The surface this binder covers is mostly β-sheet, with an exposed strand edge, nonpolar and aromatic side chains, and a scattering of polar groups. It belongs to a rhodanese domain-containing protein from an unclassified Streptomyces, and the sequence shown may be just one domain.

Target: MKSVALAAVAAASWTVVVSGDAPAFPQSAPLSRSDVVAEIDSAMAGAEVGRGGAALLVAGTGKHGTPLTKDCVVTWAAADEGAAQAYSDAVAALRRQGWRPAKHLALEASENTSLVKGGWTIWVNHHFKVQRMTSDSLDLFATDDSC

Starting minibinder, 94 residues: MPRIEAKNAEEALRQAKELAEEAVRELIEKGEIPPDAKVNGYIFIRAEDEDASFLAQFRIVVENGEIYMDDEIVPVDDSDEERGAMILFSISEE

Computed backbone of the complex, before any changes:
Amino acid sequence: MKSVALAAVAAASWTVVVSGDAPAFPQSAPLSRSDVVAEIDSAMAGAEVGRGGAALLVAGTGKHGTPLTKDCVVTWAAADEGAAQAYSDAVAALRRQGWRPAKHLALEASENTSLVKGGWTIWVNHHFKVQRMTSDSLDLFATDDSC
Amino acid sequence: MPRIEAKNAEEALRQAKELAEEAVRELIEKGEIPPDAKVNGYIFIRAEDEDASFLAQFRIVVENGEIYMDDEIVPVDDSDEERGAMILFSISEE
Repeated sequence: MKSVALAAVAAASWTVVVSGDAPAFPQSAPLSRSDVVAEIDSAMAGAEVGRGGAALLVAGTGKHGTPLTKDCVVTWAAADEGAAQAYSDAVAALRRQGWRPAKHLALEASENTSLVKGGWTIWVNHHFKVQRMTSDSLDLFATDDSC
Repeated sequence: MPRIEAKNAEEALRQAKELAEEAVRELIEKGEIPPDAKVNGYIFIRAEDEDASFLAQFRIVVENGEIYMDDEIVPVDDSDEERGAMILFSISEE
């Protein structure tokens, strides 16, 4: 008579698998790179910051130990006196699009928030004016978690 | 660039500063950034003491061929490694 232990394990496993097999609502649906570009562009359109700089991926390793390529990364950059307000507006806009905040780092010279959606992680980074800079700056880097 | 591993935070910061300076000089030599660039850099570092990982962030200004750095290093948990062993420069126009 060993049915009790087996039934408990099987019941728990079955319930989870069946519920995840046919979701009735969109959840964790993967985003393509072009989807992420579009959502960042939409979020930043409402923020109305000055014209941007450029962002370069110099080197990187994805979470699976392989080199990151440009297909795995979306970048957005600006320098602007309005960067503090744009940082707050960008985070709020991404949240309205369904990005879930994950980390917040308040540092001496920057404030940073990460958000996750559809297999991607965005970092929104507000860099404060320091001795040799004339203004704050704002950048965003998104990485594909599957890379 | 592979992950940077160091024995402690002081060594991690030293290695990160050297890599950031080398990367900036190389990009300038290649003409990929201007010689008067204002650059934000991110280098994720893992200390050999596996109880901690660190993020080094740099604000870098290049003036007259001289590189000036303001840097911060903070402890982060291991989940931030996923960003994480990478050097990303964001070039601001100011």

Every structure and binding effect here is computed, not measured. Each trial makes replacements in the binder and is compared with the parent, the best design up to that point.

What does I91→L do, in the binder's tail? The modelled interaction gets much stronger, and this design becomes the parent. Isoleucine lay against target A54 and L56, with a backbone hydrogen bond to A54; leucine rests on target S137 instead. The pose shifts, giving up backbone bonds to target V58, A59 and T61, while binder I33 and V39 now cover L56. The benefit probably comes from this reseating more than from leucine's own contact.

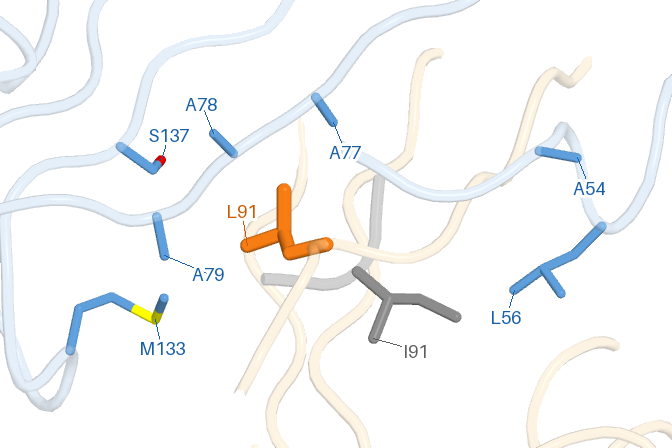
I91→L, with the old side chain gray, the new one orange, and target residues, including A54, L56 and S137, blue. The close-ups each come from a single predicted structure, whose polar contacts are dashed; the discussion ignores those that don't recur across predictions.

How does S53→P/I73→L/S90→Q fare? The modelled interface improves greatly, and all three replacements pass into the new parent. Their own contacts hardly change: loop position 53 stays off the target, 73 grazes target L107, and 90 lies on target L56. Elsewhere, binder F44 reaches target F141, and binder R59 and E72 gain hydrogen bonds to the backbone of target S135 and S110, although a salt bridge to target K63 goes. No single replacement can be credited.

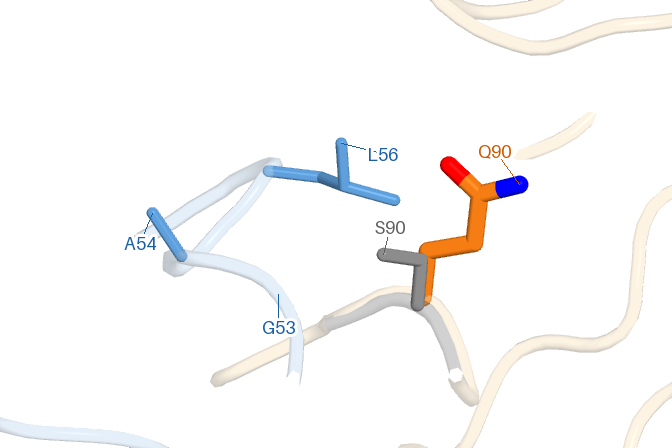
S90→Q, with target G53, A54 and L56.

What happens with Y42→I/L73→A/L88→N? It underperforms badly in silico, and no reliable pose emerges. In the parent, Y42 on the first strand hydrogen-bonds to target N125, H127 and D139 and leans on F141; isoleucine has neither the ring nor the hydroxyl for that job. Binder L88 covers target L57, a poor partner for an amide, while L73 makes only glancing contact. Any of the three could contribute.

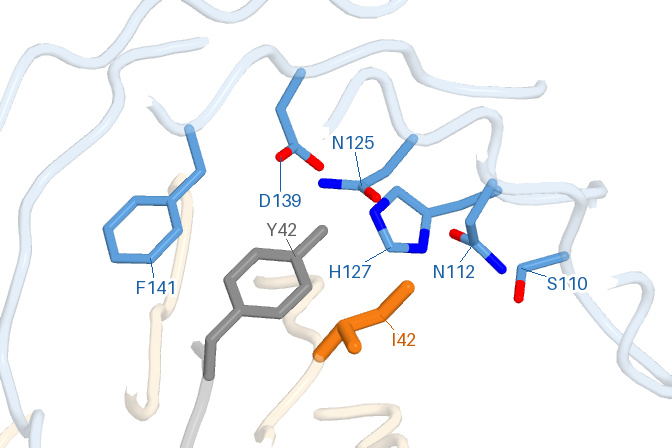
Y42→I, with target N125, H127, D139 and F141.

And E93→P, next to the binder's last residue? It is predicted to be very harmful. Glutamate only brushed target A79, whereas proline settles against G52, A78 and A79. But the pose moves, and binder L88 loses its backbone bond to target L57 while Q90 leaves target L56. A snugger tail seems to come at the expense of the strand before it.

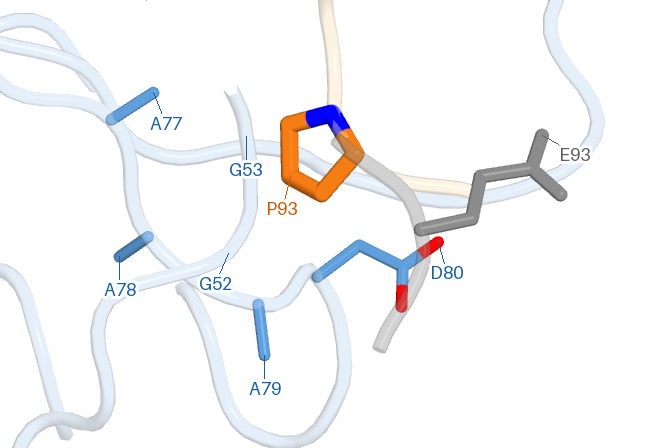
E93→P, with target G52, A78 and A79, and the old binder overlaid on the new pose.

What about M86→N, in the fourth strand? The modelled interaction gets much weaker. With methionine, this position makes a backbone hydrogen bond to target A59; asparagine merely rests on G60. The binder shifts, taking its F44 and L55 off target F141. Asparagine is a relatively poor strand former, which may unsettle the pairing with the target's edge.

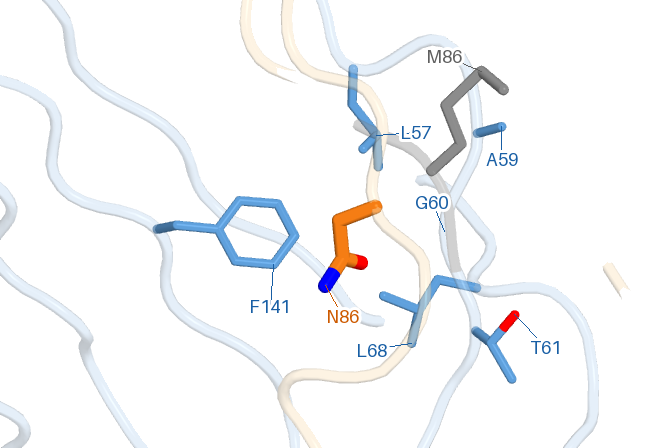
M86→N, with target A59, G60 and F141.

Where does R83→K/M86→Q/S92→E lead? The modelled interface deteriorates sharply. In the parent, these positions form backbone hydrogen bonds with target T61, A59 and A79, respectively. All are lost as the pose shifts: K83 and E92 have no lasting contact, and Q86 only skims target G60. Side chains can apparently decide whether backbones meet, though the blame cannot be divided here.

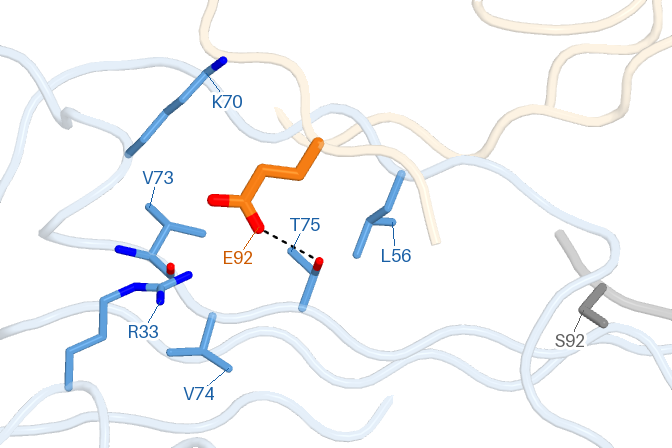
S92→E, with target L56, V73 and T75, and the old binder overlaid on the new pose.

How does M1→E/A23→M/L88→I compare? It underperforms the parent by a wide margin in silico. Glutamate gives up the contact binder M1 had with target A59, while the longer M23, in the helix, presses on target L57. Binder L88 covered L57 and paired its backbone with target L56 and L57; isoleucine faces target V73 and F141 instead. The new nonpolar contacts seem not to make up for the displaced strand.

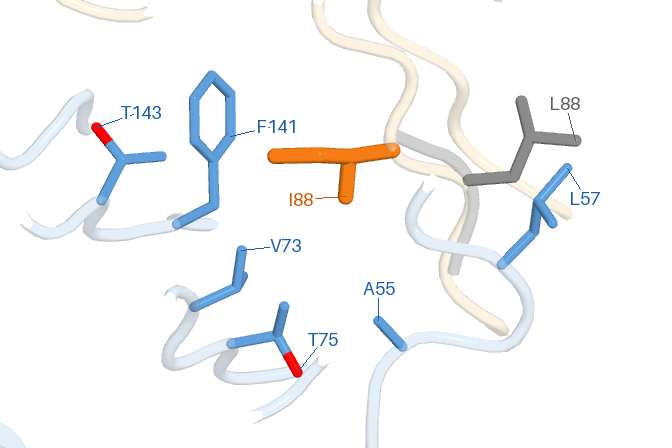
L88→I, with target L57, V73 and F141, and the old binder overlaid on the new pose.

What comes of A85→Y/L88→N/L91→H? The combination is predicted to be very harmful, leaving the binder's placement uncertain. Tyrosine adds bulk where alanine just skirted target A59 to T61 and L68. Asparagine again replaces the leucine over target L57, and histidine puts a polar ring where L91 now nestles against target A77, A78, A79 and S137. Crowding and lost nonpolar contact are both plausible causes.

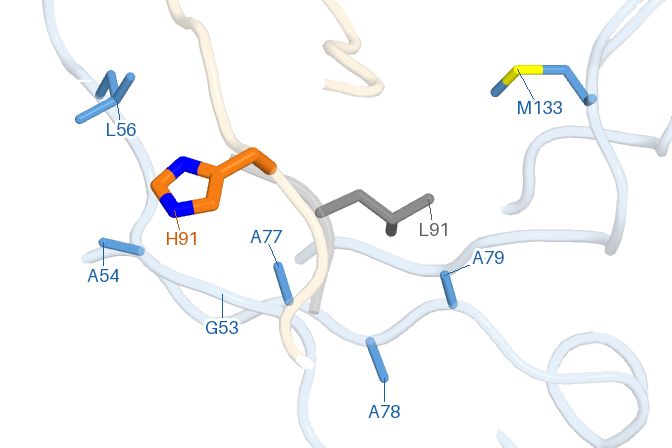
L91→H, with target A77, A78 and A79.

What does D70→P do to the design? The modelled interaction becomes far weaker, with no dependable pose. The aspartate rests against target V130, a modest contact, but it also sits within the binder's third strand. Proline lacks a backbone NH and restricts the chain, so the likelier problem is distortion of the binder's own sheet.

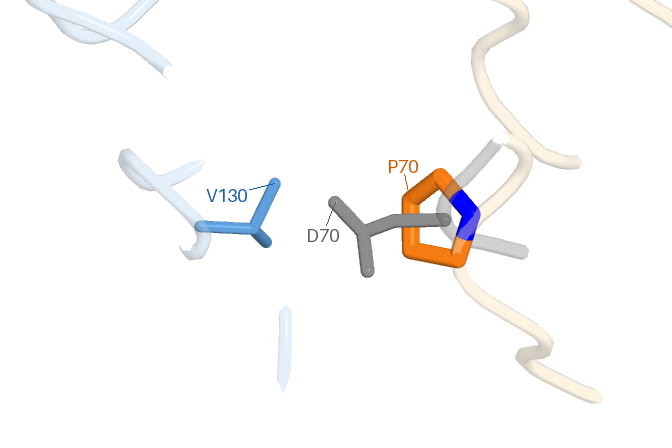
D70→P, with target V130.

And V76→Y, in the loop after that strand? The modelled interface deteriorates severely. Valine sits against target W123, whereas tyrosine finds no stable partner. The pose changes, breaking the hydrogen bonds from binder N40 to target D139 and from Y42 to target N125. Having an aromatic neighbour does not guarantee room for a second ring.

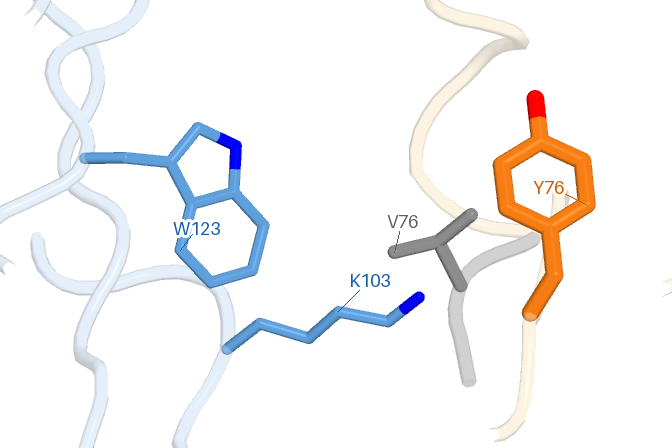
V76→Y, with target K103 and W123.

What follows from M86→F? The modelled interaction gets weaker, though the drop is less severe than with asparagine. Phenylalanine keeps the backbone bond to target A59 and adds packing on L57 and A59. Farther along, however, binder L91 loses target A78 and A79. Preserved pairing may limit the damage, while the ring's bulk may disturb the tail.

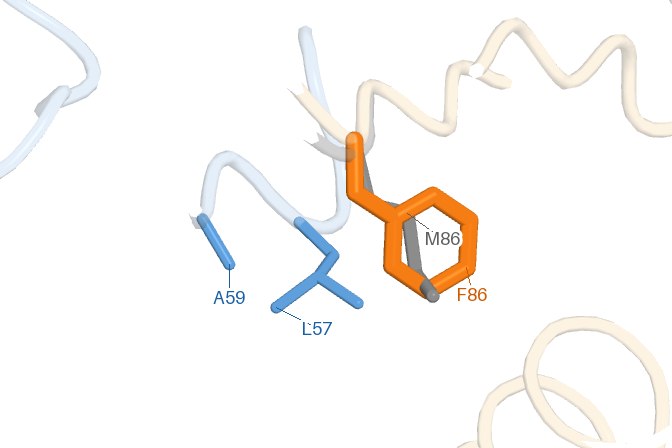
M86→F, with target L57 and A59.

How much does E81→D matter? This loop replacement is predicted to be very harmful. Glutamate scarcely reached target K63, and the shorter aspartate has no consistent contact. Elsewhere, binder Y42 loses its hydrogen bond to target N125, and Q57 its bond to target N112. The local contacts do not explain so large an effect.

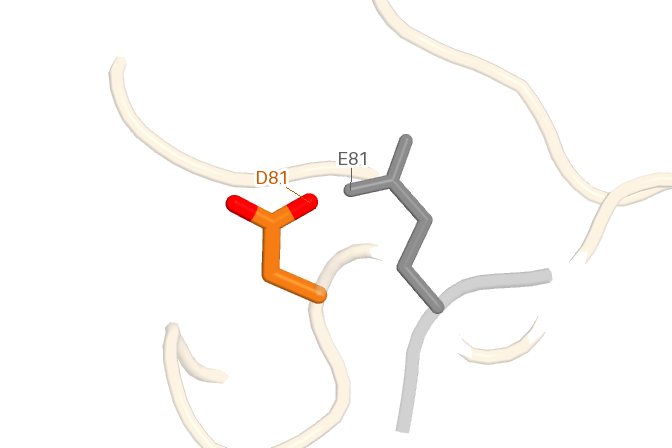
E81→D, with the old binder overlaid on the new pose and no target residue near enough to draw.

What about R83→I, in the same loop? In silico it underperforms heavily. Arginine lies along target T61, backbone bonded to backbone; isoleucine moves to target T143. In the altered pose, binder I33 leaves target L56 and F44 leaves target F141. Since the lysine-containing variant also lost T61, positive charge alone may not be enough to hold this loop.

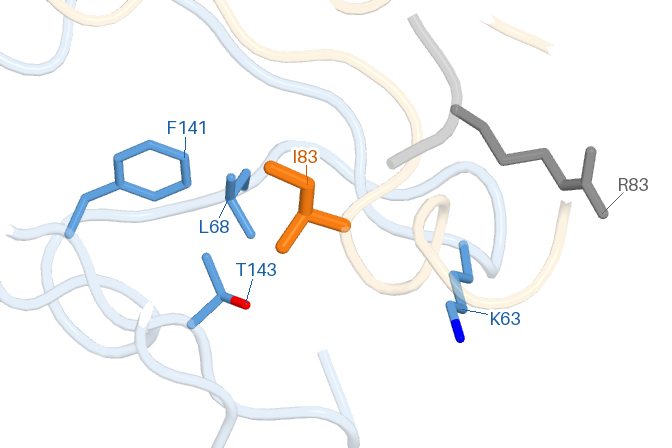
R83→I, with target K63, F141 and T143, and the old binder overlaid on the new pose.

What is the effect of V76→S? Here the modelled interface deteriorates greatly. Serine loses valine's contact with target W123, and the bond from binder R59 to target S135 also disappears. With both a larger and a smaller residue missing the tryptophan, the site appears to favor a compact nonpolar side chain.

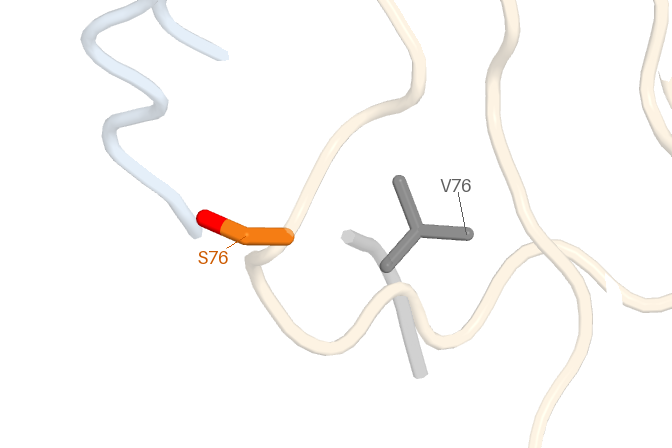
V76→S, with the old binder overlaid on the new pose and no target residue within drawing range.

What happens with I60→E, in the second strand? It is predicted to be highly harmful, and the complex has no trustworthy pose. Isoleucine only grazes target M133, so lost contact explains little. Because strand side chains alternate and binder R59 and V61 face the target, I60 probably points into the binder's core, where a charge would be costly.

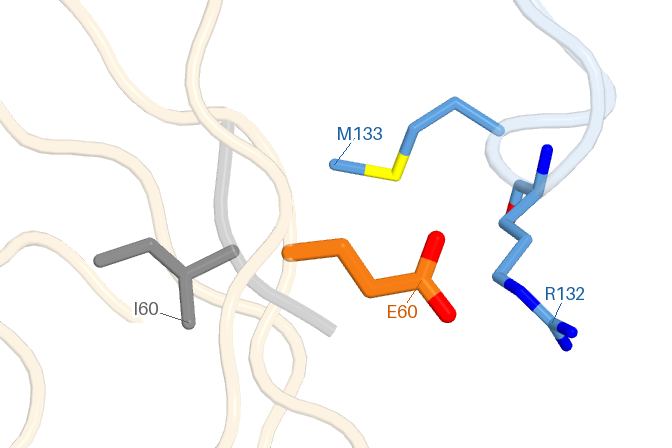
I60→E, with target R132 and M133, and the variant overlaid on the parent's pose.

How does L55→M/Y68→F/E72→K fare? The modelled interaction gets far weaker. Binder L55 spanned target W123 and F141, but methionine only brushes target L105. Position 68 stays on target R132 with either ring. Binder E72 hydrogen-bonded to the backbone of target E108, A109 and S110; lysine, which cannot accept such bonds, keeps only faint contact as the pose shifts. Positions 55 and 72 are the likelier culprits, though neither is isolated.

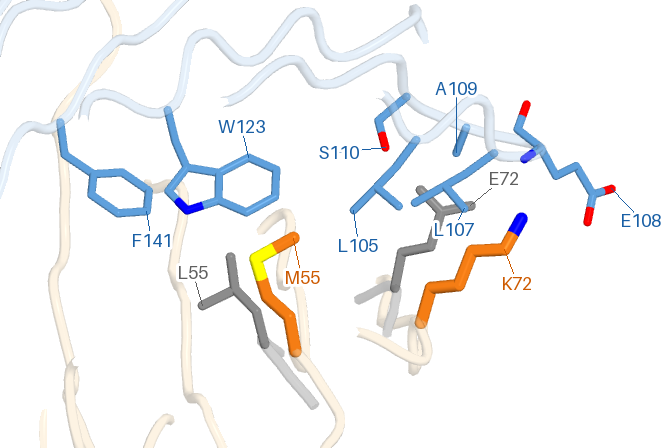
E72→K and L55→M, with target E108, A109, S110, W123 and F141.

And Y42→P/D70→L/M86→W? It underperforms drastically in silico, without a credible pose. Proline removes the tyrosine that bonded to target N125, H127 and D139, and may bend the first strand too. Leucine replaces the aspartate beside target V130, and tryptophan adds bulk at the pairing with target A59. Their separate effects cannot be told apart.

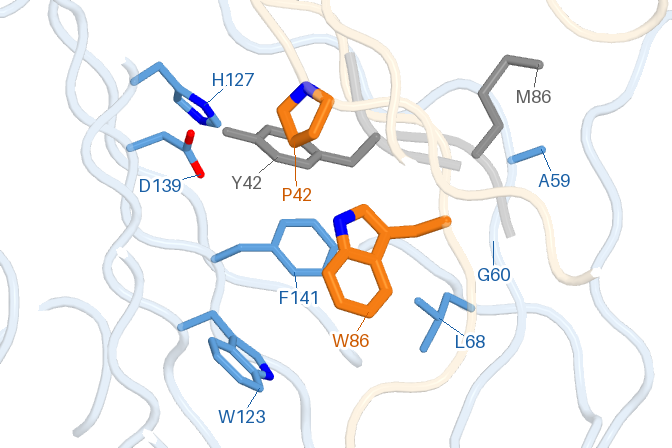
Y42→P and M86→W, with target A59, H127, D139 and F141.

The best design overall comes from the second trial. It carries S53→P/I73→L/S90→Q/I91→L and far outperforms the starting binder in silico, with a confidently predicted interface.

Final binder: MPRIEAKNAEEALRQAKELAEEAVRELIEKGEIPPDAKVNGYIFIRAEDEDAPFLAQFRIVVENGEIYMDDELVPVDDSDEERGAMILFQLSEE

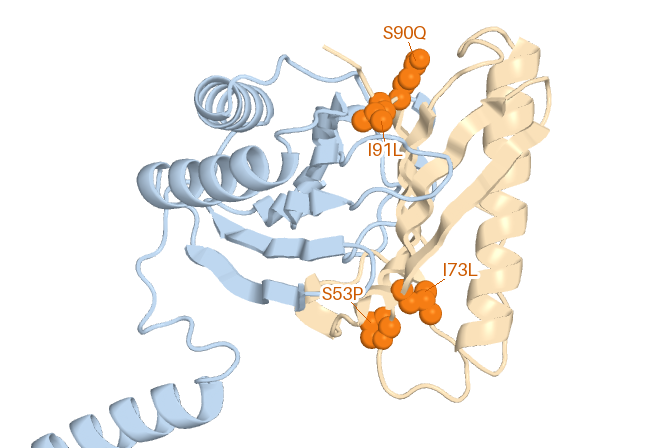
The whole final complex, with the target pale blue, the binder pale orange, and side chains that differ from the start as orange spheres.

So what does this target want? The predictions favor a binder strand that pairs with the target's edge, with M86 at target A59 and L88 at target L56 and L57, flanked by R83 at target T61 and by leucine at 91 against target A77 to A79. They favor nonpolar cover for the sheet: compact V76 on target W123, with L55, F44, I87 and F89 around target F141, and L27, I33 and V39 on target L56.

The polar patches are met by a tyrosine at binder 42, for target N125, H127 and D139, and by E72 and R59, which bond to the target's backbone. These preferences rest on contacts and combined replacements rather than isolated tests.

The predictions argue against proline at binder 70 or 93, charge at 60, a shorter acid at 81, isoleucine at 83, tyrosine or serine at 76, and asparagine or phenylalanine at 86. Above all, they disfavor gaining a local contact at the cost of how the rest of the binder sits.